Substitutions in a minibinder directed at RPABC3

The target was DNA-directed RNA polymerases I, II, and III subunit RPABC3, from Ochrophyta.

Target sequence: MATATSARVTLFEDIFEITHLNPEGKKFDLVNRLSATGTTFECDLLLDYNCQIYSLLEGEKMTLVLASTLNLDGTPDDHTSYNPATSHNNELTLADNYEYVMHGRVFDVSYKKDGVVVIAISFGGLLCRLTGDQRHLSSVLPDMRLYVLIKKD

Starting binder sequence: GSTTRQNITIKMVYELDDDDDFFSEFFDEDDEDFLKLFEEESLIRIRTREGDENVDIPGRNGATPRVEYDENGNKRIVITIDQPDLIITRTPQ

Modelled complex:
Amino acid sequence: MATATSARVTLFEDIFEITHLNPEGKKFDLVNRLSATGTTFECDLLLDYNCQIYSLLEGEKMTLVLASTLNLDGTPDDHTSYNPATSHNNELTLADNYEYVMHGRVFDVSYKKDGVVVIAISFGGLLCRLTGDQRHLSSVLPDMRLYVLIKKD
Amino acid sequence: GSTTRQNITIKMVYELDDDDDFFSEFFDEDDEDFLKLFEEESLIRIRTREGDENVDIPGRNGATPRVEYDENGNKRIVITIDQPDLIITRTPQ
Repeated sequence: MATATSARVTLFEDIFEITHLNPEGKKFDLVNRLSATGTTFECDLLLDYNCQIYSLLEGEKMTLVLASTLNLDGTPDDHTSYNPATSHNNELTLADNYEYVMHGRVFDVSYKKDGVVVIAISFGGLLCRLTGDQRHLSSVLPDMRLYVLIKKD
Repeated sequence: GSTTRQNITIKMVYELDDDDDFFSEFFDEDDEDFLKLFEEESLIRIRTREGDENVDIPGRNGATPRVEYDENGNKRIVITIDQPDLIITRTPQ
């Protein structure tokens, strides 16, 4: 069977409730580390984000999506540098539905007992850990390039 | 509508021997290979909740990792993320 990449855009999606900002104290001037718990799949999230340009607070809920492409039709993109010329044509991408978007690379996928997986992602140096049931996270693979897309609920 | 340009420099410091930091174990193993992950370009796009402007950070936002030592001789990884061409575009749409 041929893999139809246009049929699947989203690798993972949930609404996360932010439980703590900087749980070990604020270590970075322009970056917060948040901890959050997924409301549907109960995944645990640690995420570094640029808090100079995006505000998140403890107790807020946010929609978080991991996606392999920004193309709305699901066709692959080449994961190269962002090109502002694409925005000049007013073409919509998945990013247009979200408030905060980063591109990164999965650098570790570790399988633990009882079907738990721990996924580590670097978004150009901003780090992310996603921990949860492998049945919900199986589309996230080692060395994969992907986007995280966030909006407040 | 106009385009404005500004520079943002983010400095992050990761302690290599912090037993409570999940990520620190990756820094001790294969320092050169792991640090190259931070040199990849990152895209950060912000759209305000009101949707009246887009903030795009083009693909020149690579990270520059360095190894430093603190006052006690402990090894640290310092990641500097330069976003020198942060472009804020206001459109009528």

All structures and outcomes described here are model-based predictions, and none has been tested experimentally.

In step 1, F34W/F38M probably made no difference to binding. Both positions lay in the binder's second helix. Trp34 rested against target Phe107, as the original phenylalanine had. Binder Phe38 had covered target Ser122, Gly125 and Leu127, whereas methionine retained only Leu127. The two positions appeared to tolerate other hydrophobic side chains, and the starting design remained the baseline.

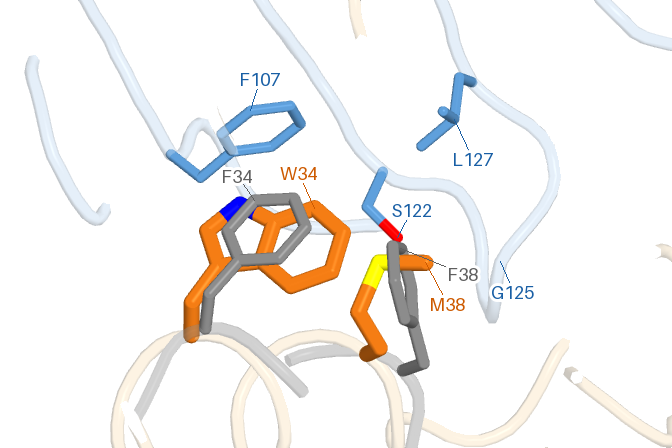
F34W/F38M is shown with target Phe107, Ser122, Gly125 and Leu127, with old side chains in gray, new ones in orange and target residues in blue. Dashes in these pictures mark polar contacts in a single prediction; the text follows the consensus of the predictions, so the two can differ.

In step 2, the predicted affinity conferred by M12L/F26Y roughly equaled that of the baseline. In the binder's first strand, Leu12 reproduced methionine's contacts with target Phe28, Val31, Gly125 and Leu126. In the first helix, Tyr26 kept the ring against target Phe107 and Asp108 and also reached Ala120. Both substitutions largely preserved side-chain character, which may explain the neutral result. Neither was retained.

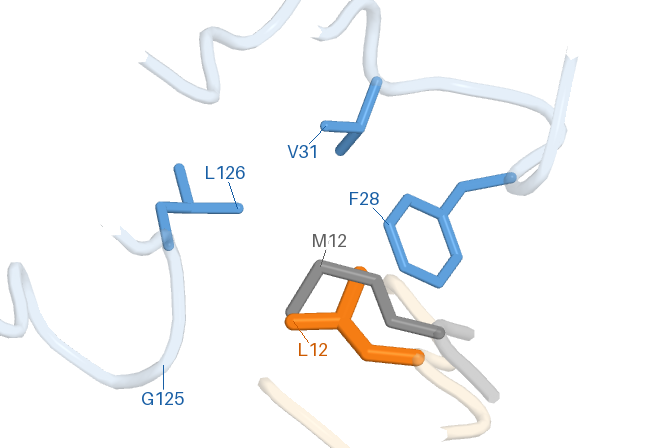
M12L is shown with target Phe28, Val31, Gly125 and Leu126.

In step 3, variant F23R/L43M behaved in the model as a compromised binder and was set aside. Phe23, in the binder's first helix, had contacted target Arg33, Phe107, Leu127, Cys128 and Arg129, while Leu43, in its second strand, had lain against target Tyr82. The variant could not be placed reliably. A positive charge between two target arginines was a plausible cause, although the substitutions were not separated.

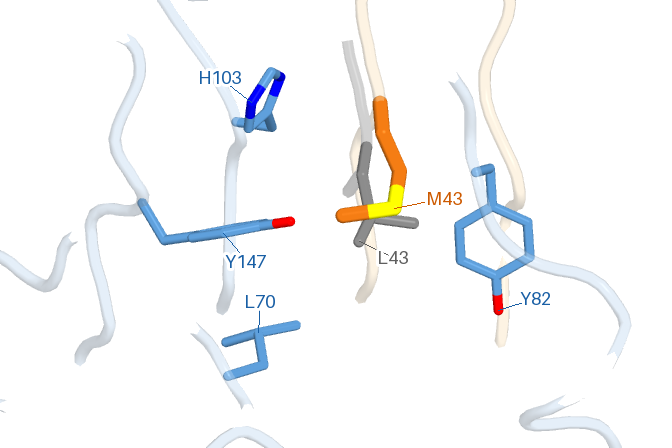
L43M is shown with target Leu70, Tyr82, His103 and Tyr147.

In step 4, F38L/I46L was predicted to improve binding. Binder Leu38 only grazed the surface around target Ser122, Gly125 and Leu127 that phenylalanine had covered. In the second strand, Leu46 kept target Ile53 and Tyr54 but lost Tyr100. Elsewhere, binder Tyr14 gained a hydrogen bond to target Arg33, and binder Met12 lost some packing. The lighter contacts did not readily explain the gain. Both substitutions entered the baseline.

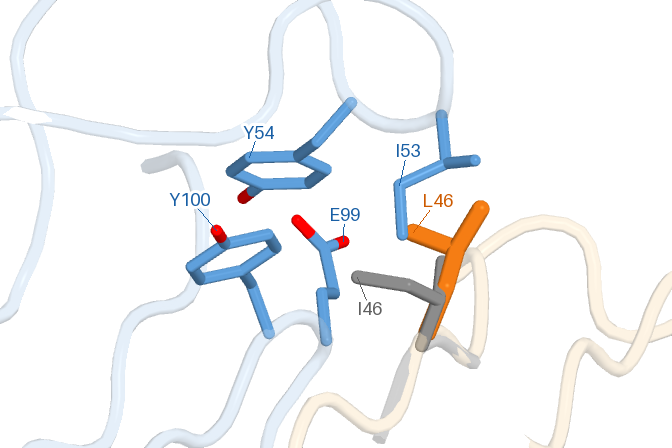
I46L is shown with target Ile53, Tyr54, Glu99 and Tyr100.

In step 5, the computed affinity of F27L/L43E trailed that of the baseline, and the pair was dropped. The binder's loop residue Phe27 had touched target Leu127, whereas leucine found no lasting partner. Binder Leu43 had packed against target Tyr82 and His103 and formed a backbone hydrogen bond with the latter. Glutamate replaced these contacts with a hydrogen bond to the Tyr82 backbone. The losses at either position could have been responsible.

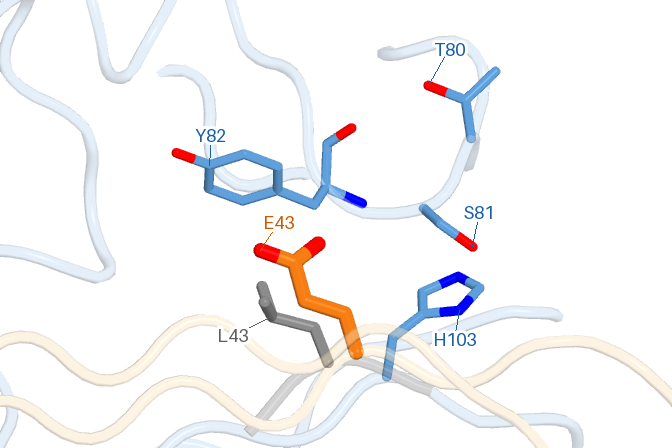
L43E is shown with target Thr80, Ser81, Tyr82 and His103.

In step 6, variant I10L/E15D was modelled as an improved binder and became the baseline. In the first strand, Leu10 kept isoleucine's contacts with target Leu30 and Val31 and extended to Asn50 and Leu126. Neighboring binder Lys11 gained a backbone hydrogen bond with target Asp29. Binder position 15 made no persistent contact before or after, so a better fit of leucine's branching was the likelier explanation, though an unconfirmed one.

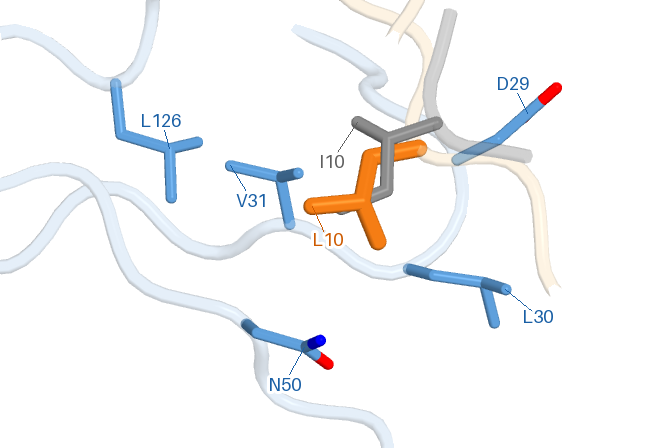
I10L is shown with target Asp29, Leu30, Val31, Asn50 and Leu126.

In step 7, Y14E/F34L was predicted to impair binding severely and was discarded. Tyr14, in the binder's first strand, had packed against target Phe28 and Leu127 and hydrogen-bonded to Arg33 and Asp48. Binder Phe34 had met target Phe107. No dependable arrangement emerged for the variant. Glutamate would have removed an aromatic ring and brought a negative charge near target Asp48, but the ring lost at binder position 34 may also have mattered.

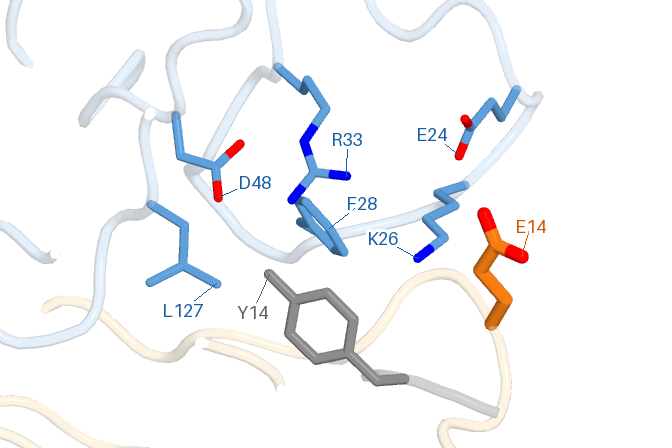
Y14E is overlaid on the earlier design's pose, with target Phe28, Arg33, Asp48 and Leu127.

In step 8, the expected affinity conferred by F34L/E40D fell below that of the baseline, which was kept. Binder Leu34 still contacted target Phe107. The binder's loop residue Glu40 had both lain along target Arg105 and formed a salt bridge with it, whereas the shorter aspartate paired with target Arg145 instead. Binder Leu43 also lost its backbone bond to target His103. Glutamate's reach may therefore have been useful, although a cost from F34L could not be excluded.

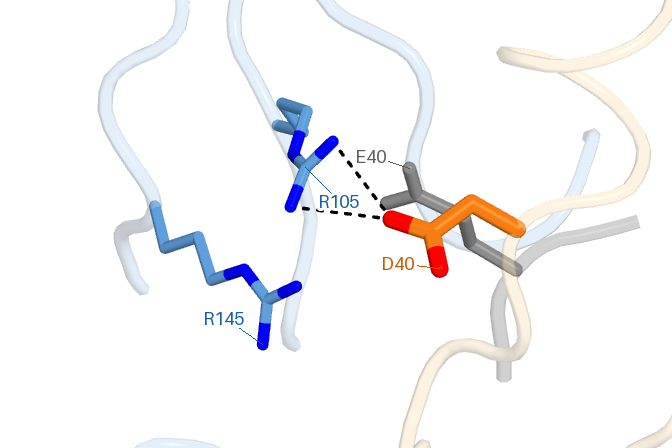
E40D is shown with target Arg105 and Arg145.

In step 9, variant F26K/L43K behaved as a greatly compromised binder in the prediction and was not adopted. Binder Phe26 had rested on target Phe107 and Asp108, and binder Leu43 on target Tyr82 and Pro84. The variant's position on the target was too uncertain to assign new contacts. Each lysine put a charge where a nonpolar side chain had met an aromatic residue, which may have disrupted packing at either site.

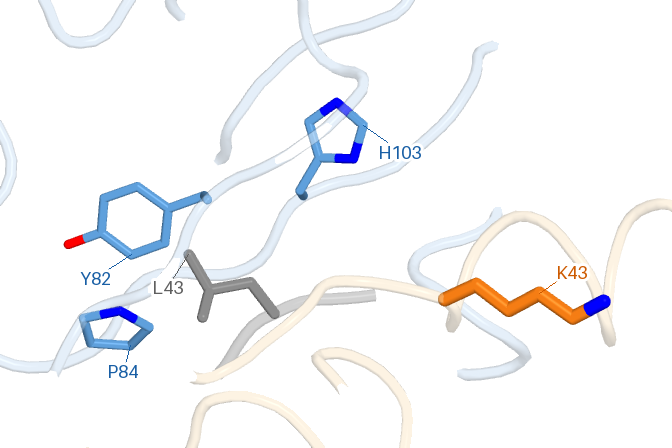
L43K is overlaid on the earlier design's pose, with target Tyr82, Pro84 and His103.

In step 10, D21Y/R60F greatly impaired predicted binding and was rejected. Asp21, in a binder loop, had formed salt bridges with target Lys26 and Arg33, despite lying near the like-charged Glu24. Arg60, in the binder's third strand, had only brushed target Tyr82. The model gave no reliable complex for the variant. Loss of the salt bridges offered a reasonable explanation, but the contribution of R60F remained unknown.

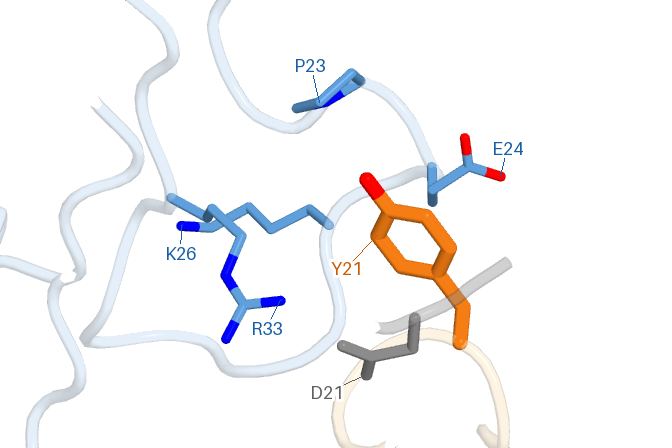
D21Y is shown with target Pro23, Glu24, Lys26 and Arg33.

In step 11, the modelled affinity of K11S/L37Y trailed that of the baseline, so neither substitution was kept. In the second helix, Tyr37 preserved leucine's packing against target Arg105 and Phe107 and added hydrogen bonds with Asp143 and Ser122. Binder Ser11, however, lost the packing and backbone hydrogen bond that lysine had made with target Asp29. That loss may have outweighed the additions, or the bulkier tyrosine may have carried its own cost.

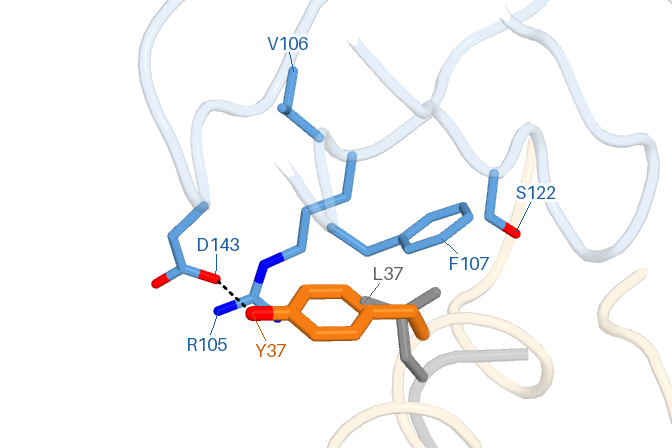
L37Y is shown with target Arg105, Phe107, Ser122 and Asp143.

In step 12, variant L43E/P58V behaved as an improved binder in the model and became the baseline. This time binder Glu43 packed against target Tyr82 and His103 and preserved the backbone bond to His103. In the third strand, where proline had made no stable contact, Val58 reached target Tyr82, Pro84 and His88. Binder Ile44 and Ile57 also gained contact with target Ile53. The added nonpolar packing plausibly helped, and comparison with step 5 suggested that the outcome with Glu43 depended on the surrounding sequence.

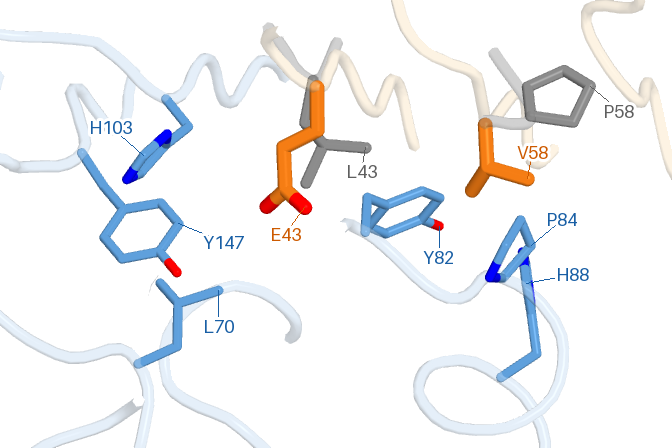
L43E/P58V is shown with target Tyr82, Pro84, His88 and His103.

In step 13, F23L/L38V was predicted to weaken binding sharply and was discarded. Binder Phe23 had spanned target Arg33, Phe107, Leu127, Cys128 and Arg129, but leucine reached only Leu127. Binder Tyr14 and Asp21 also lost their polar interactions with target Arg33. Binder Val38, like the leucine before it, made only glancing contact. The pattern suggested that a broad ring at position 23 filled this site and supported its neighbors, although F23L was not tested alone.

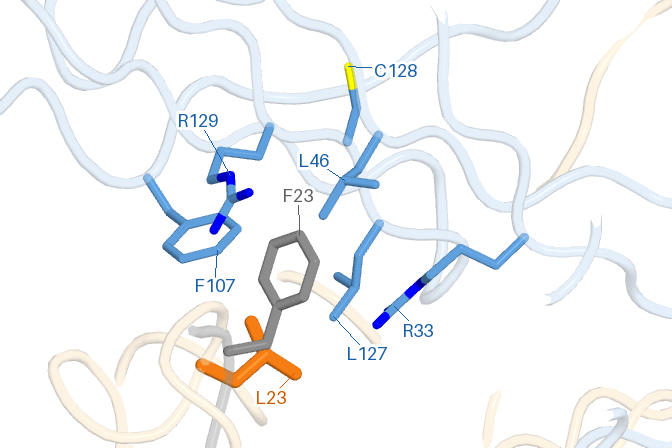
F23L is shown with target Arg33, Phe107, Leu127, Cys128 and Arg129.

In step 14, the predicted affinity conferred by F23Y/S42Y was lower than that of the baseline, which stood. Binder Tyr23 kept target Arg33, Phe107 and Leu127, but hydrogen-bonded to the backbone of Cys128 and Arg129 instead of packing against them. In the second strand, Tyr42 traded serine's hydrogen bond to the target His103 backbone for contacts with Met102, Phe123 and Gly124. Binder Asp21 again lost its salt bridge to target Arg33. The added bulk at either position may have disturbed established interactions.

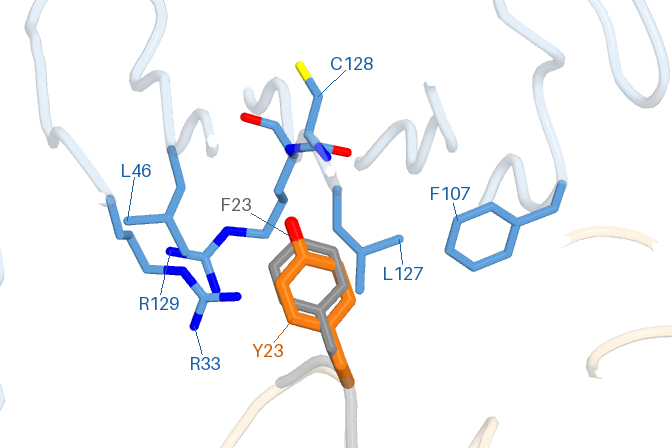
F23Y is shown with target Arg33, Phe107, Leu127, Cys128 and Arg129.

In step 15, variant I8V/Y14Q was modelled as a severely compromised binder and was dropped. In the first strand, Ile8 had merely skimmed target Leu30, Asn50, Gln52 and Ile53, while binder Tyr14 had hydrogen-bonded to target Arg33. No trustworthy binding geometry was obtained. Together with step 7, this suggested that a smaller polar side chain could not stand in for tyrosine, though both variants carried a second substitution.

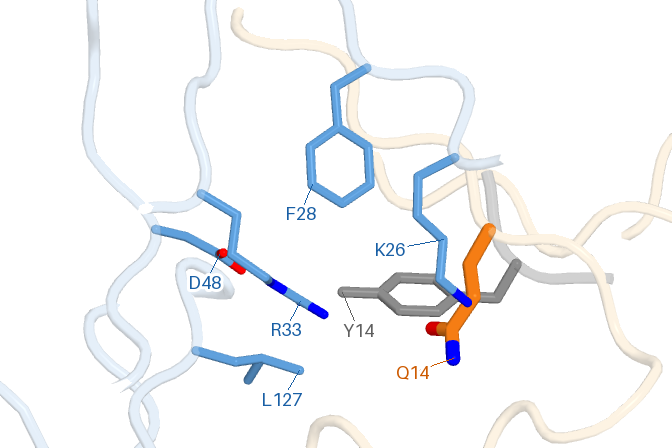
Y14Q is overlaid on the earlier design's pose, with target Phe28, Arg33, Asp48 and Leu127.

In step 16, V13Q/E43F improved predicted binding and was adopted. Binder Phe43 kept glutamate's packing against target Tyr82 and His103 and added Val101 and Tyr147, although the backbone bond to His103 was no longer seen. In the first strand, Gln13 gave up valine's packing and backbone bond with target Lys27. Since position 13 lost contacts, the fit of phenylalanine among largely aromatic neighbors seemed the more likely source of the gain, without being isolated.

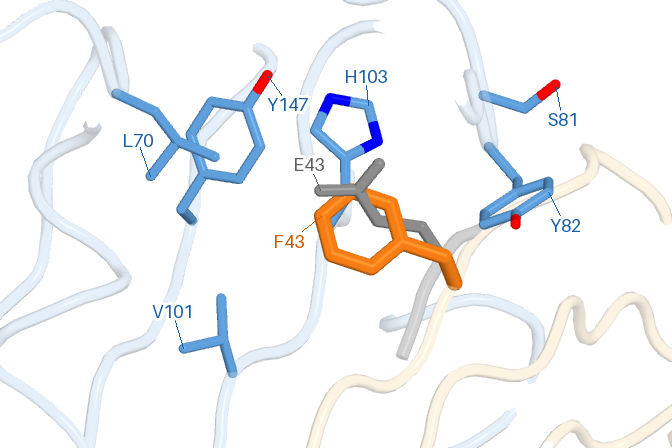
E43F is shown with target Tyr82, Val101, His103 and Tyr147.

The design from step 16 was the best overall. It differed from the start by I10L/V13Q/E15D/F38L/L43F/I46L/P58V, had a confidently modelled interface and was predicted to bind far better.

Final binder sequence: GSTTRQNITLKMQYDLDDDDDFFSEFFDEDDEDFLKLLEEESFIRLRTREGDENVDIVGRNGATPRVEYDENGNKRIVITIDQPDLIITRTPQ

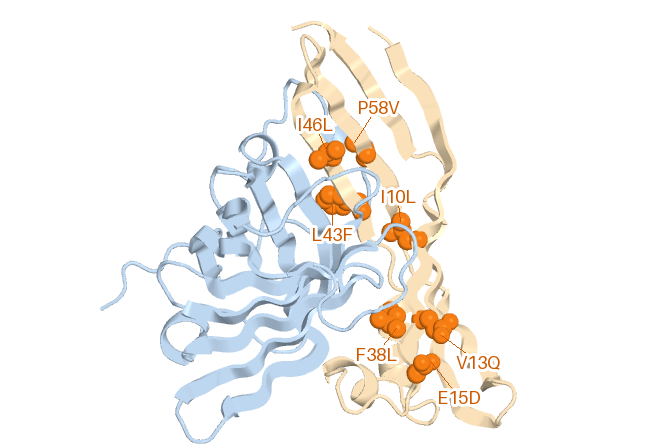
The final complex is shown with the target in pale blue, the binder in pale orange and side chains that differ from the start as orange spheres.

Overall, the predictions favored nonpolar coverage of several target surfaces. Binder Phe23 occupied the site bounded by target Arg33, Phe107, Leu127 and Arg129, supported by binder Phe22, Phe26, Phe34 and Leu37. Binder Leu10 and Met12 supplied hydrophobic side chains for target Val31 and Leu126. In the second strand, Phe43 suited the surface around target Tyr82 and Tyr147, while binder Ile44 and Leu46 covered target Ile53 and Tyr100. Binder position 38 did not need a ring, and Val58 accompanied a gain, although its contacts did not persist in the final model.

The favored polar groups were binder Tyr14 for target Arg33, binder Asp21 for target Lys26 and Arg33, binder Glu40 for target Arg105 and Arg145, and binder Arg45 and Arg47 for target Asp96. Backbone hydrogen bonds joined binder positions 11, 45 and 47 to target Asp29, Val101 and Glu99, respectively. With the caveat that every substitution was tried in a pair, the predictions argued against replacing binder Tyr14 or Phe23, removing the charge at position 21, shortening Glu40, or placing lysines at positions 26 and 43.